# Substitutions in an antibody Fv modelled against a fungal acylphosphatase

The target is an acylphosphatase from the fungal family Pyronemataceae, one of a class of small enzymes that hydrolyse acyl phosphates. The site considered here spans two helices, with neighbouring loops and strands, and mixes hydrophobic and polar side chains.

Target sequence: MVSALKRIHFTAHGGIVQGVYFRVHTVKAAEQLQLTGWVRNLPSGTAVEGEAQGPEDRLKEFLKAVDKGPPGSHVVRLDQKAIPLKESEEGFRKVKSYEQPPV

Starting Fv: VH: EVKLEESGGGLVQPGGSMKLSCATSGFTFGYFAMDWVRQSPEKGLEWVAEIMVSPLVTATYYAESVKGRFTISRDDSKRRVYLQMNTLRAEDTGIYYCTGIDMGKGYIEYWGQGTLVTVSA VL: DVVMTQTPLSLPVSLGNQASISCRSSQSLLDSAGNNYLHWYLQKPGQSPKLLIYKASNRASGVPDRFSGSGSGTDFTLKISRVEAEDLGVYFCSQTLEHPFTFGSGTKLEIK

Predicted structure:
């Protein structure tokens, strides 16, 4: 049984979503679910954004994990938006706040 | 009162193995990432490894100099942290500290007293 | 990796005088919330390091107000307004913005 391949842009609004441990949690959750994409801190200081690609059922599980977060985090809202698929993307990685995200 | 007590250090030959242990108390263990940091005269303080636990995953990170040779682990029921060190080299010699980071704060808040590891022929 | 550069490496000081220690990072430690993930530790002789200042400017519990941290981004300073004998030891800066976490080489504060 195979879910349709989808790509989303997501934004997790805190509370508390800062620091390296939220992004570590997000990356590891995506890796466990075999998703590709990226995550970074946003300039606002209260949000983290990223893109994730994979089967829709795995993306739903991923978003549940992001919403829950690691100990010491607090997500107050999780936004998502469908975006076009990317070809030939490998892995899921952290992106620095000042870096251009992969196109 | 927070306590972190390392044990298991000693003298070991190059290529040998050693397992360090850290007993912890006085804080909510599940809220903390646990790290090993070592100190030598030549390199000063050097971060070695970290283990954190979240609802879906356990994440481990290693300094490049120890990847593939060292394994960090934790036992949350016993509030203990371990560092299995294999294929030891002379440059692994140093004082090894168990350290704790509240994942909501994001800095090393607590240090143990350290245990000495000497790798010498 | 984020490289942390401390100066000076040795700082002889007379008791009662001010001491100032610099830490520079190879990339900004400022997050988008305005927090600098730069921390200061003191290792007194024969002891393990202890937290002194967190997030550039916040004193840890029990740290006297003669210690102050300042700076942002890539340049940070630790000041001790009136050095006492108990302040002697090695001071380290550290970053926890990104893995691997990294430390400065240390500044040894000693009596002149």
């Amino acid at each position: 049984m195979v879910s349709a391949l989808k790509r989303i842009h997501f934004t997790a609004h805190g509370g508390i979503v800062q620091g390296v441990y939220f992004r570590v949690h997000t990356v590891k959750a995506a890796e466990q679910l075999q998703l590709t994409g990226w995550v970074r801190n946003l300039p606002s200081g209260t949000a983290v954004e990223g893109e994730a690609q994979g089967p829709e059922d795995r993306l739903k599980e991923f978003l549940k994990a992001v919403d829950k977060g690691p100990p010491g985090s607090h997500v107050v809202r999780l936004d998502q938006k469908a975006i076009p698929l990317k070809e030939s993307e490998e892995g899921f990685r952290k992106v620095k706040s000042y870096e251009q995200p992969p196109v | 009162e927070v306590k972190l007590e390392e044990s298991g250090g000693g003298l070991v030959q190059p290529g040998g193995s050693m397992k360090l242990s850290c007993a912890t108390s006085g804080f909510t263990f599940g809220y903390f990432a646990m790290d090993w940091v070592r100190q030598s005269p030549e390199k000063g303080l050097e971060w070695v490894a970290e283990i954190m636990v979240s609802p879906l995953v356990t994440a481990t990170y290693y300094a490049e100099s120890v990847k593939g040779r060292f394994t960090i682990s934790r036992d949350d029921s016993k509030r203990r942290v371990y560092l299995q060190m294999n294929t030891l080299r002379a440059e692994d010699t140093g004082i090894y500290y168990c350290t704790g980071i509240d994942m909501g704060k994001g800095y090393i808040e607590y240090w143990g007293q350290g245990t000495l590891v000497t790798v010498s022929a | 990796d984020v490289v942390m550069t401390q100066t000076p490496l040795s700082l002889p000081v007379s008791l009662g005088n001010q001491a100032s220690i610099s830490c520079r990072s190879s990339q900004s430690l400022l997050d988008s919330a305005g927090n600098n993930y730069l921390h200061w530790y003191l290792q007194k002789p024969g002891q393990s390091p202890k937290l002194l200042i967190y997030k550039a400017s916040n004193r840890a519990s029990g740290v006297p107000d003669r210690f102050s941290g300042s700076g942002s981004g890539t340049d940070f300073t630790l000041k001790i307004s009136r050095v006492e004998a108990e302040d002697l030891g090695v001071y380290f800066c550290s970053q926890t913005l990104e893995h691997p976490f990294t430390f400065g080489s240390g500044t040894k504060l000693e009596i002149k």

Binder residues carry the prefix HC (heavy chain) or LC (light chain), and unprefixed residues belong to the target. Numbering is sequential along each chain. Nothing here is measured: the structures are predicted, and each outcome reflects a computed score for the modelled interface. Every mutant is made from, and compared with, the running best, initially the starting Fv.

## 1. HC V57E

HC V57E is inferior by the score. In the starting design, HC Val57 of CDR-H2 packs against Lys28, Ala29 and Gln32 on a target helix. The mutant has no reliable pose, so its contacts are unknown. Although a lysine is nearby, a carboxylate may be a poor replacement for a compact nonpolar group lying against the helix.

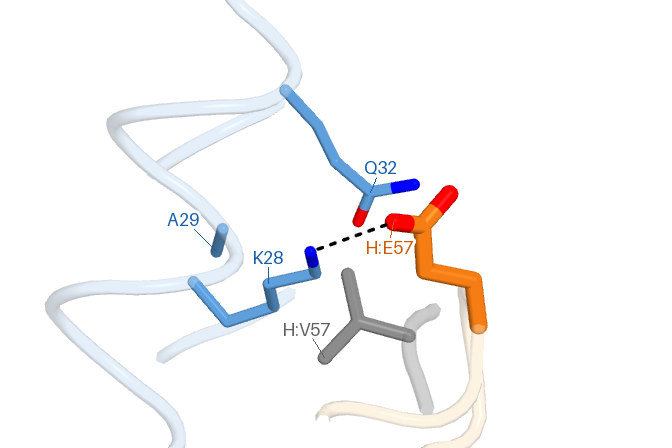
HC V57E beside Lys28, Ala29 and Gln32, with the old side chain in gray, the new one in orange and target residues in blue. These views use one predicted model apiece and draw its polar contacts as dashes; the text follows the consensus of the predictions, so the two can differ.

## 2. HC S54E / LC L97F

This double mutant is also inferior, and the model cannot place it with confidence. HC Ser54 of CDR-H2 ordinarily hydrogen-bonds to His25 and packs against both it and Pro70, whereas LC Leu97 of CDR-L3 only grazes Val20 and Arg23. Glutamate may be too long for the serine's niche, but either substitution could be responsible.

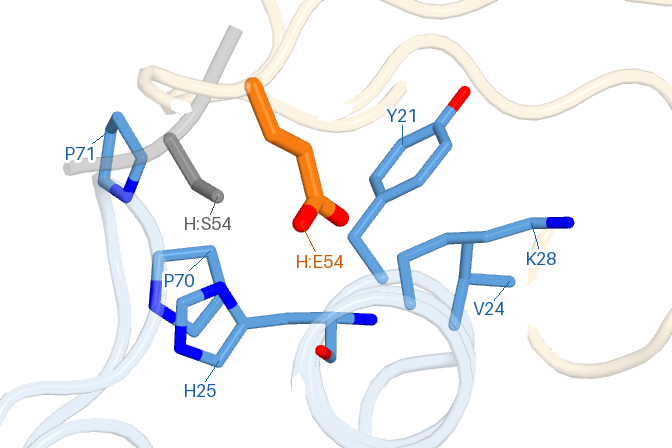
HC S54E with Tyr21, Val24, His25, Lys28, Pro70 and Pro71.

## 3. HC L56R

With HC L56R, the design is inferior to the running best. HC Leu56 rests on Ala65 in the other helix, and no dependable pose emerges for the arginine. Ala65 is flanked by Lys64 and Lys68, so the substitution plausibly trades a hydrophobic contact for charge repulsion.

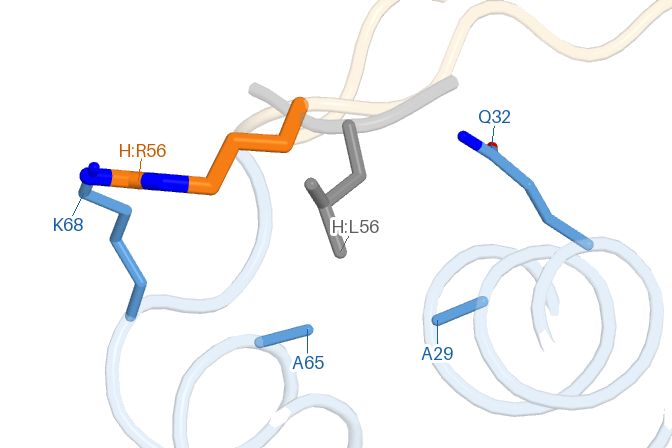
HC L56R, laid onto the earlier design's pose, near Ala29, Gln32, Ala65 and Lys68.

## 4. HC E50K

The charge reversal HC E50K proves inferior by the score. HC Glu50, at the start of CDR-H2, packs against Tyr21 and hydrogen-bonds to it. The mutant's placement is uncertain, but lysine cannot accept a hydrogen bond from a tyrosine hydroxyl, which suggests that a useful polar pairing is lost.

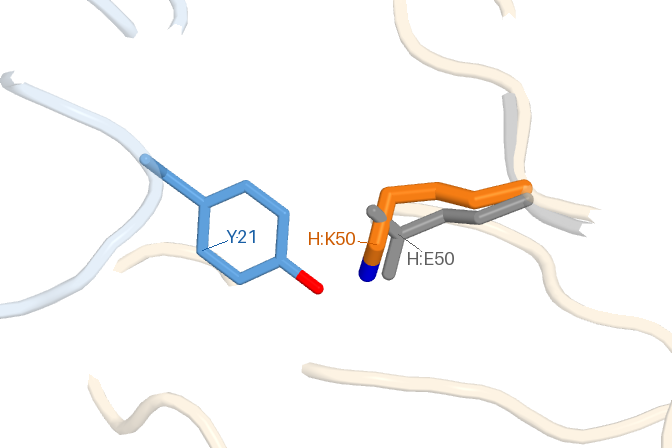
HC E50K, laid onto the earlier design's pose, beside Tyr21.

## 5. HC Y31N / LC A33N

HC Y31N / LC A33N is far superior by the score and becomes the running best. In CDR-H1, HC Asn31 packs on Pro71 as the tyrosine did, so that contact needs no aromatic ring. In CDR-L1, LC Ala33 lay against Gln18 and Gly45; LC Asn33 gives up Gly45 but keeps Gln18 and forms a backbone hydrogen bond with it. That bond is a plausible source of the gain, although neither substitution is tested alone.

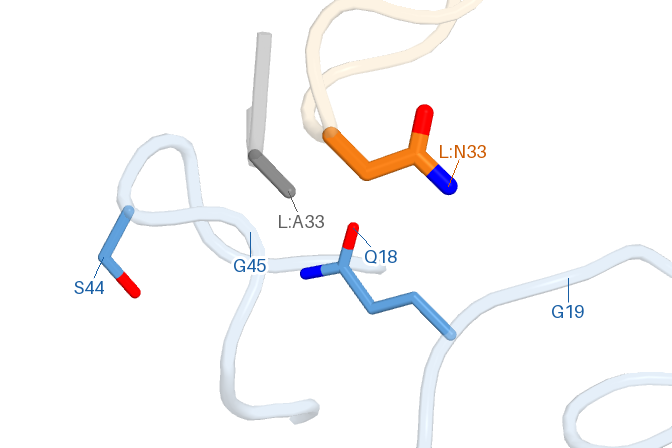
LC A33N with Gln18, Gly19, Ser44 and Gly45.

## 6. HC G104A

Adding HC G104A gives a superior design, which is carried forward. HC Gly104 of CDR-H3 only brushes Pro71 and Gly72, whereas alanine packs on Gly72. Elsewhere, HC Leu56 gains contact with Lys64, and LC Ser32 loses a hydrogen bond to Gln18. The methyl group may fill a small gap against the target loop or restrict the flexibility of CDR-H3.

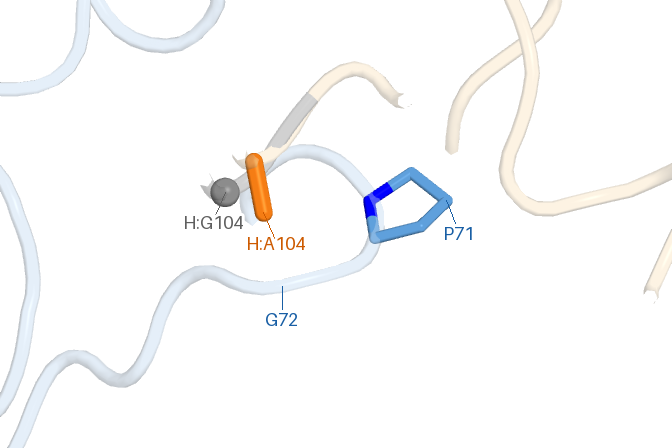
HC G104A next to Pro71 and Gly72.

## 7. HC S54R / LC E98L

By the score, HC S54R / LC E98L is far inferior. It replaces two polar partners: HC Ser54, hydrogen-bonded to His25 beside Pro70, and LC Glu98 of CDR-L3, salt-bridged to Lys94. No trustworthy pose results. Leucine cannot form the salt bridge, and arginine, like glutamate earlier, may be too large for the serine's place, but their shares of the loss cannot be separated.

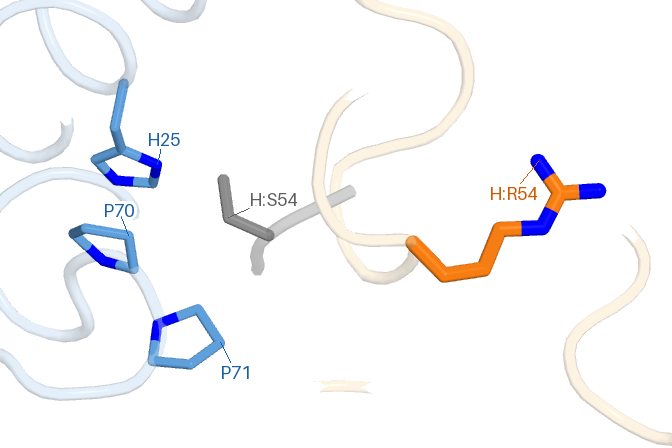
HC S54R, laid onto the earlier design's pose, with His25, Pro70 and Pro71.

## 8. LC N33M / LC Y37D

This pair of CDR-L1 substitutions is far inferior to the running best. LC Met33 packs on Gln18 and Gly45 but lacks the asparagine's hydrogen bond to the Gln18 backbone. LC Asp37 makes no stable target contact, whereas the tyrosine packed on Val20.

The effects spread. LC Asp31 loses its salt bridge with Arg23, LC Ser32 exchanges its hydrogen bond to Asn41 for bonds to Gln18 and the Leu42 backbone, and HC Leu56 leaves Lys64. HC Met52 gains Val24, but the new contacts apparently do not make up for the lost ones.

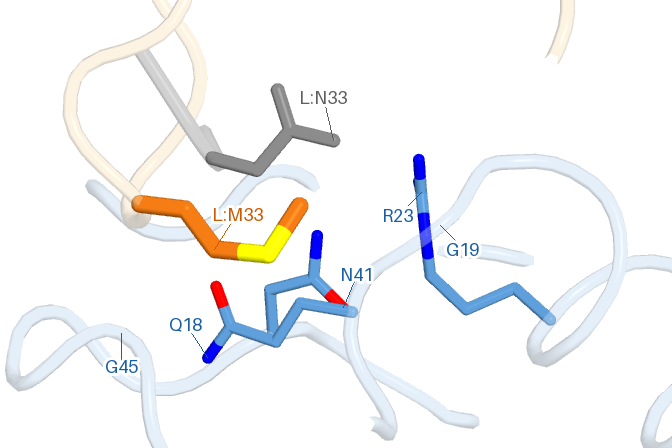
LC N33M among Gln18, Gly19, Arg23, Asn41 and Gly45.

## 9. HC M52W / LC N33H

HC M52W / LC N33H comes out far inferior. Beforehand, HC Met52 of CDR-H2 packs on Tyr21, and LC Asn33 bonds to the Gln18 backbone. The mutant cannot be positioned reliably. The two fused rings of tryptophan may exceed the space beside Tyr21, or histidine may fail to reproduce the asparagine's hydrogen-bond geometry.

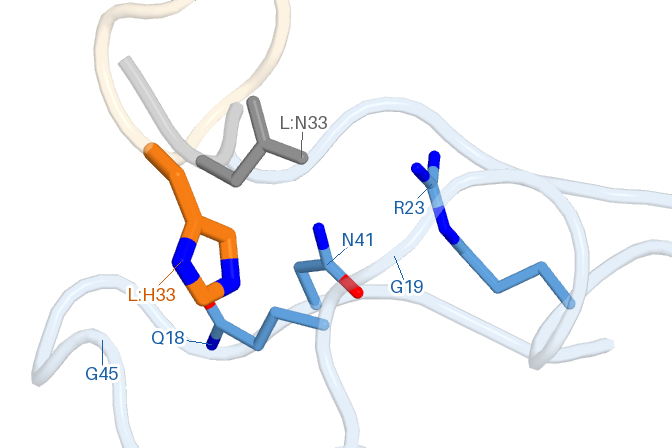
LC N33H, laid onto the earlier design's pose, with Gln18, Gly19, Arg23, Asn41 and Gly45.

## 10. HC G30S / HC V57F

The mutant HC G30S / HC V57F is inferior by the score. HC position 30 in CDR-H1 hardly reaches Pro71 as either residue. HC Phe57 keeps the valine's current contacts with His25 and Ala29 and adds Lys28 and Gln32. New contacts also join HC Met52 to His25, the HC Thr60 backbone to Lys28, and LC His99 to Val24.

However, HC Ser54 leaves Pro70, and HC Leu56 loses both Lys64 and its backbone hydrogen bond to Gln32. The larger ring may make its contacts at the cost of unseating the rest of CDR-H2.

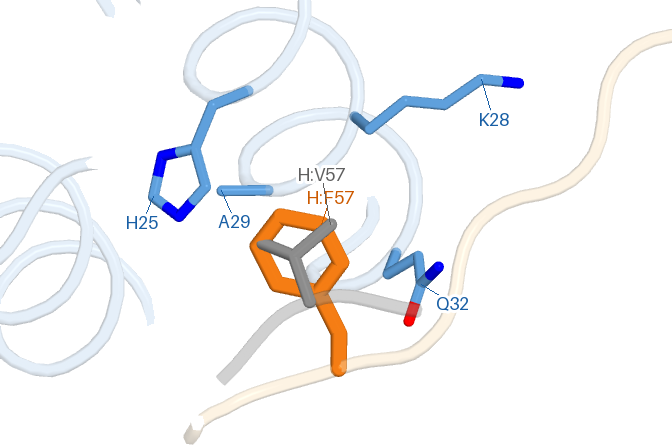
HC V57F against His25, Lys28, Ala29 and Gln32.

## 11. HC M52F / LC G34D

HC M52F / LC G34D is superior, and both substitutions enter the running best. Where HC Met52 packed on Tyr21 alone, phenylalanine covers Tyr21, Val24 and His25. LC position 34 in CDR-L1 has no persistent target contact before or after, though nearby LC Ser32 recovers its hydrogen bond to Gln18. A single aromatic ring seems well matched to this helical patch, but an indirect contribution from the aspartate remains possible.

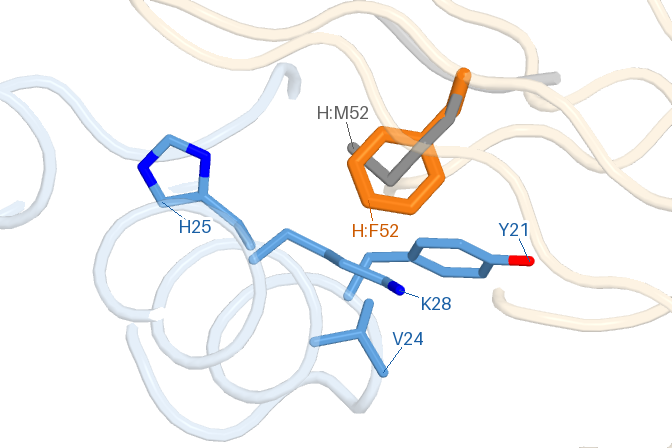
HC M52F with Tyr21, Val24, His25 and Lys28.

## 12. LC S32L / LC L97F

Together, LC S32L and LC L97F are far inferior by the score. LC Leu32 packs on Asn41, Pro43 and Tyr98 but sacrifices the serine's hydrogen bonds to Gln18 and Asn41. LC Phe97 merely skims Val20 and loses the backbone hydrogen bond that the leucine now makes to Lys94. The salt bridges from LC Asp31 to Arg23 and LC Glu98 to Lys94 also disappear. Added hydrophobic bulk seems a poor exchange for this polar network.

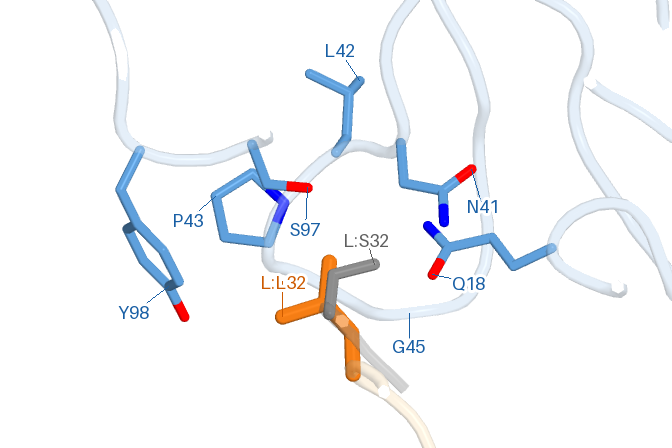
LC S32L with Gln18, Asn41, Leu42, Pro43, Gly45, Ser97 and Tyr98.

## 13. HC E50S

HC E50S yields an inferior design. The glutamate's hydrogen bond and packing with Tyr21 both vanish, and serine, presumably too short, finds no lasting partner on the target. Taken with the lysine mutant, this suggests that the position needs both reach and a hydrogen-bond acceptor.

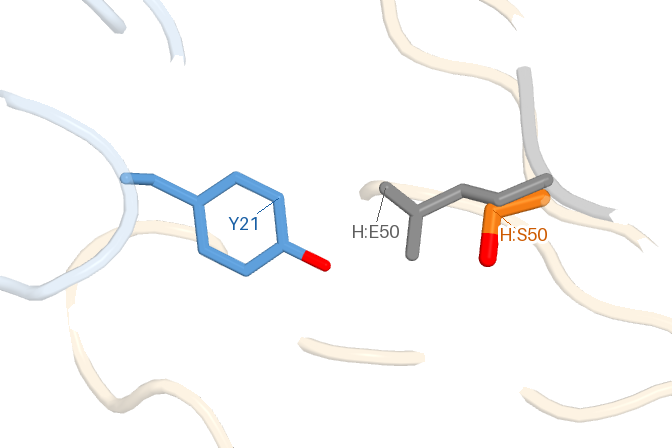
HC E50S beside Tyr21.

## 14. LC Q27G

LC Q27G is about level with the running best by the score and is not adopted. LC Gln27 of CDR-L1 hydrogen-bonds to Lys96 in the starting design but by now scarcely touches it. Glycine loses that marginal contact, while LC Ser32 gains packing on Asn41. The glutamine appears dispensable in this background.

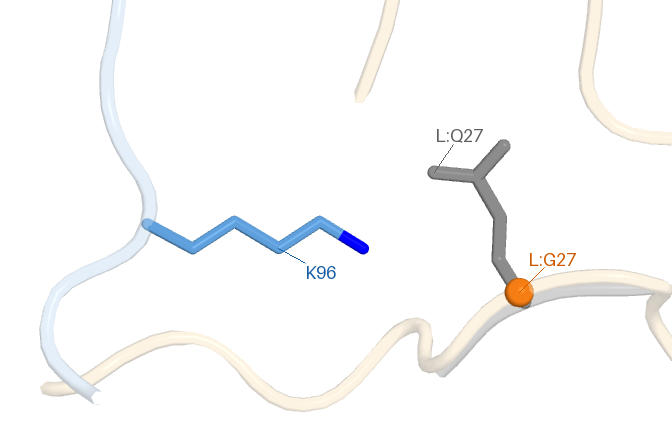
LC Q27G near Lys96.

## 15. HC V57I / HC M103L

Though conservative, HC V57I / HC M103L is inferior. HC Ile57 adds Lys28 to the valine's contacts with His25 and Ala29, and HC Leu103 of CDR-H3 packs on Tyr21 and Pro71 just as methionine does. HC Ser54 gains packing on His25, and LC Ser32 on Asn41, but the HC Thr58 backbone loses its hydrogen bond to Gln32. As in the phenylalanine mutant, enlarging HC position 57 coincides with a lost backbone bond to Gln32, although the leucine may also bear on the result.

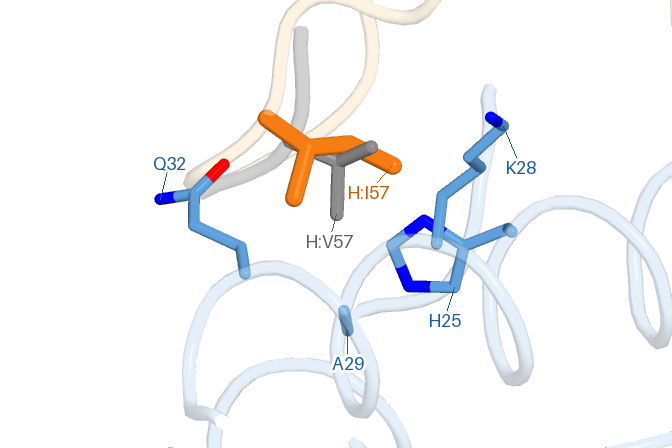
HC V57I against His25, Lys28, Ala29 and Gln32.

## 16. HC F52L / LC N33D

The score places HC F52L / LC N33D as inferior to the running best. HC Leu52 retains Tyr21 but relinquishes Val24 and His25. LC Asp33 packs on Gln18, which the asparagine touches only lightly in this background. Reduced coverage of the helix is the more visible explanation, though the added negative charge could also matter.

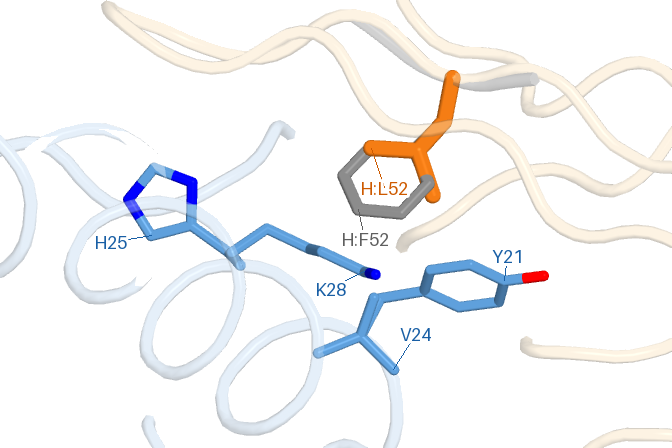
HC F52L with Tyr21, Val24, His25 and Lys28.

## 17. HC P55G

On its own, HC P55G is far inferior by the score. HC Pro55 of CDR-H2 packs on Lys68 and Gly69, and glycine holds neither. Adjacent HC Leu56 also loses Lys64, Ala65 and its backbone hydrogen bond to Gln32, while HC Ser54 gains packing on His25 and HC Ala104 on Gly72. Proline probably both supplies a contact surface and holds the loop in a shape that presents its neighbour to the target.

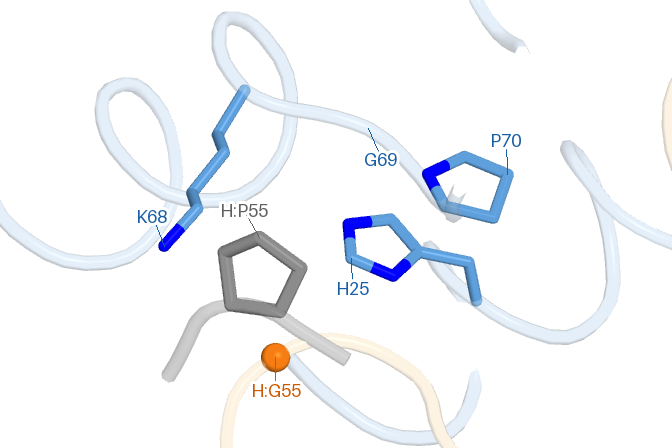
HC P55G with His25, Lys68, Gly69 and Pro70.

## The resulting design and the preferences of the site

The overall best design comes from mutant 11 and carries HC Y31N / HC M52F / HC G104A / LC A33N / LC G34D. It is far superior to the starting Fv by the score, and its interface is predicted with confidence.

Final Fv: VH: EVKLEESGGGLVQPGGSMKLSCATSGFTFGNFAMDWVRQSPEKGLEWVAEIFVSPLVTATYYAESVKGRFTISRDDSKRRVYLQMNTLRAEDTGIYYCTGIDMAKGYIEYWGQGTLVTVSA VL: DVVMTQTPLSLPVSLGNQASISCRSSQSLLDSNDNNYLHWYLQKPGQSPKLLIYKASNRASGVPDRFSGSGSGTDFTLKISRVEAEDLGVYFCSQTLEHPFTFGSGTKLEIK

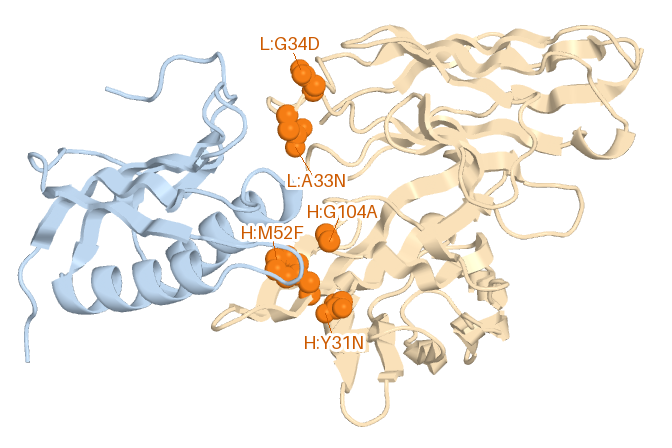
The whole final complex, with the target in pale blue, the binder in pale orange and side chains that differ from the start as orange spheres.

The predictions favor a binder that surrounds Tyr21. HC Ala33, HC Ile101 and HC Met103 pack against it, and HC Glu50 supplies an acceptor long enough to reach it. At HC position 52, phenylalanine extends this packing to Val24 and His25. Designs with leucine or tryptophan there fare worse, though each also carries another substitution.

Along the rest of CDR-H2, the favored residues are a small hydrogen-bonding HC Ser54 at His25, a rigid HC Pro55 against Lys68 and Gly69, a nonpolar HC Leu56 on Lys64 and Ala65, and a compact HC Val57 on His25 and Ala29. This arrangement supports backbone hydrogen bonds to Gln32 and Lys28. Near Pro71 and Gly72, alanine is preferred to glycine at HC position 104, and asparagine suffices at HC position 31.

From the light chain, the predictions mainly favor polar partners: LC Asp31 for Arg23 and Asn41, LC Ser32 for Gln18 and Asn41, and LC Glu98 and the LC Leu97 backbone for Lys94. LC Tyr37 covers Val20. The best designs have asparagine at LC position 33, although its contact with Gln18 is faint in the final model.

The changes to avoid, on these predictions, are new charges or extra bulk at HC positions 54 to 57, glycine in place of HC Pro55, removal of the acceptor facing Tyr21, and hydrophobic replacements within the light chain's polar network. Additional packing tends not to help when established hydrogen bonds and salt bridges are lost with it.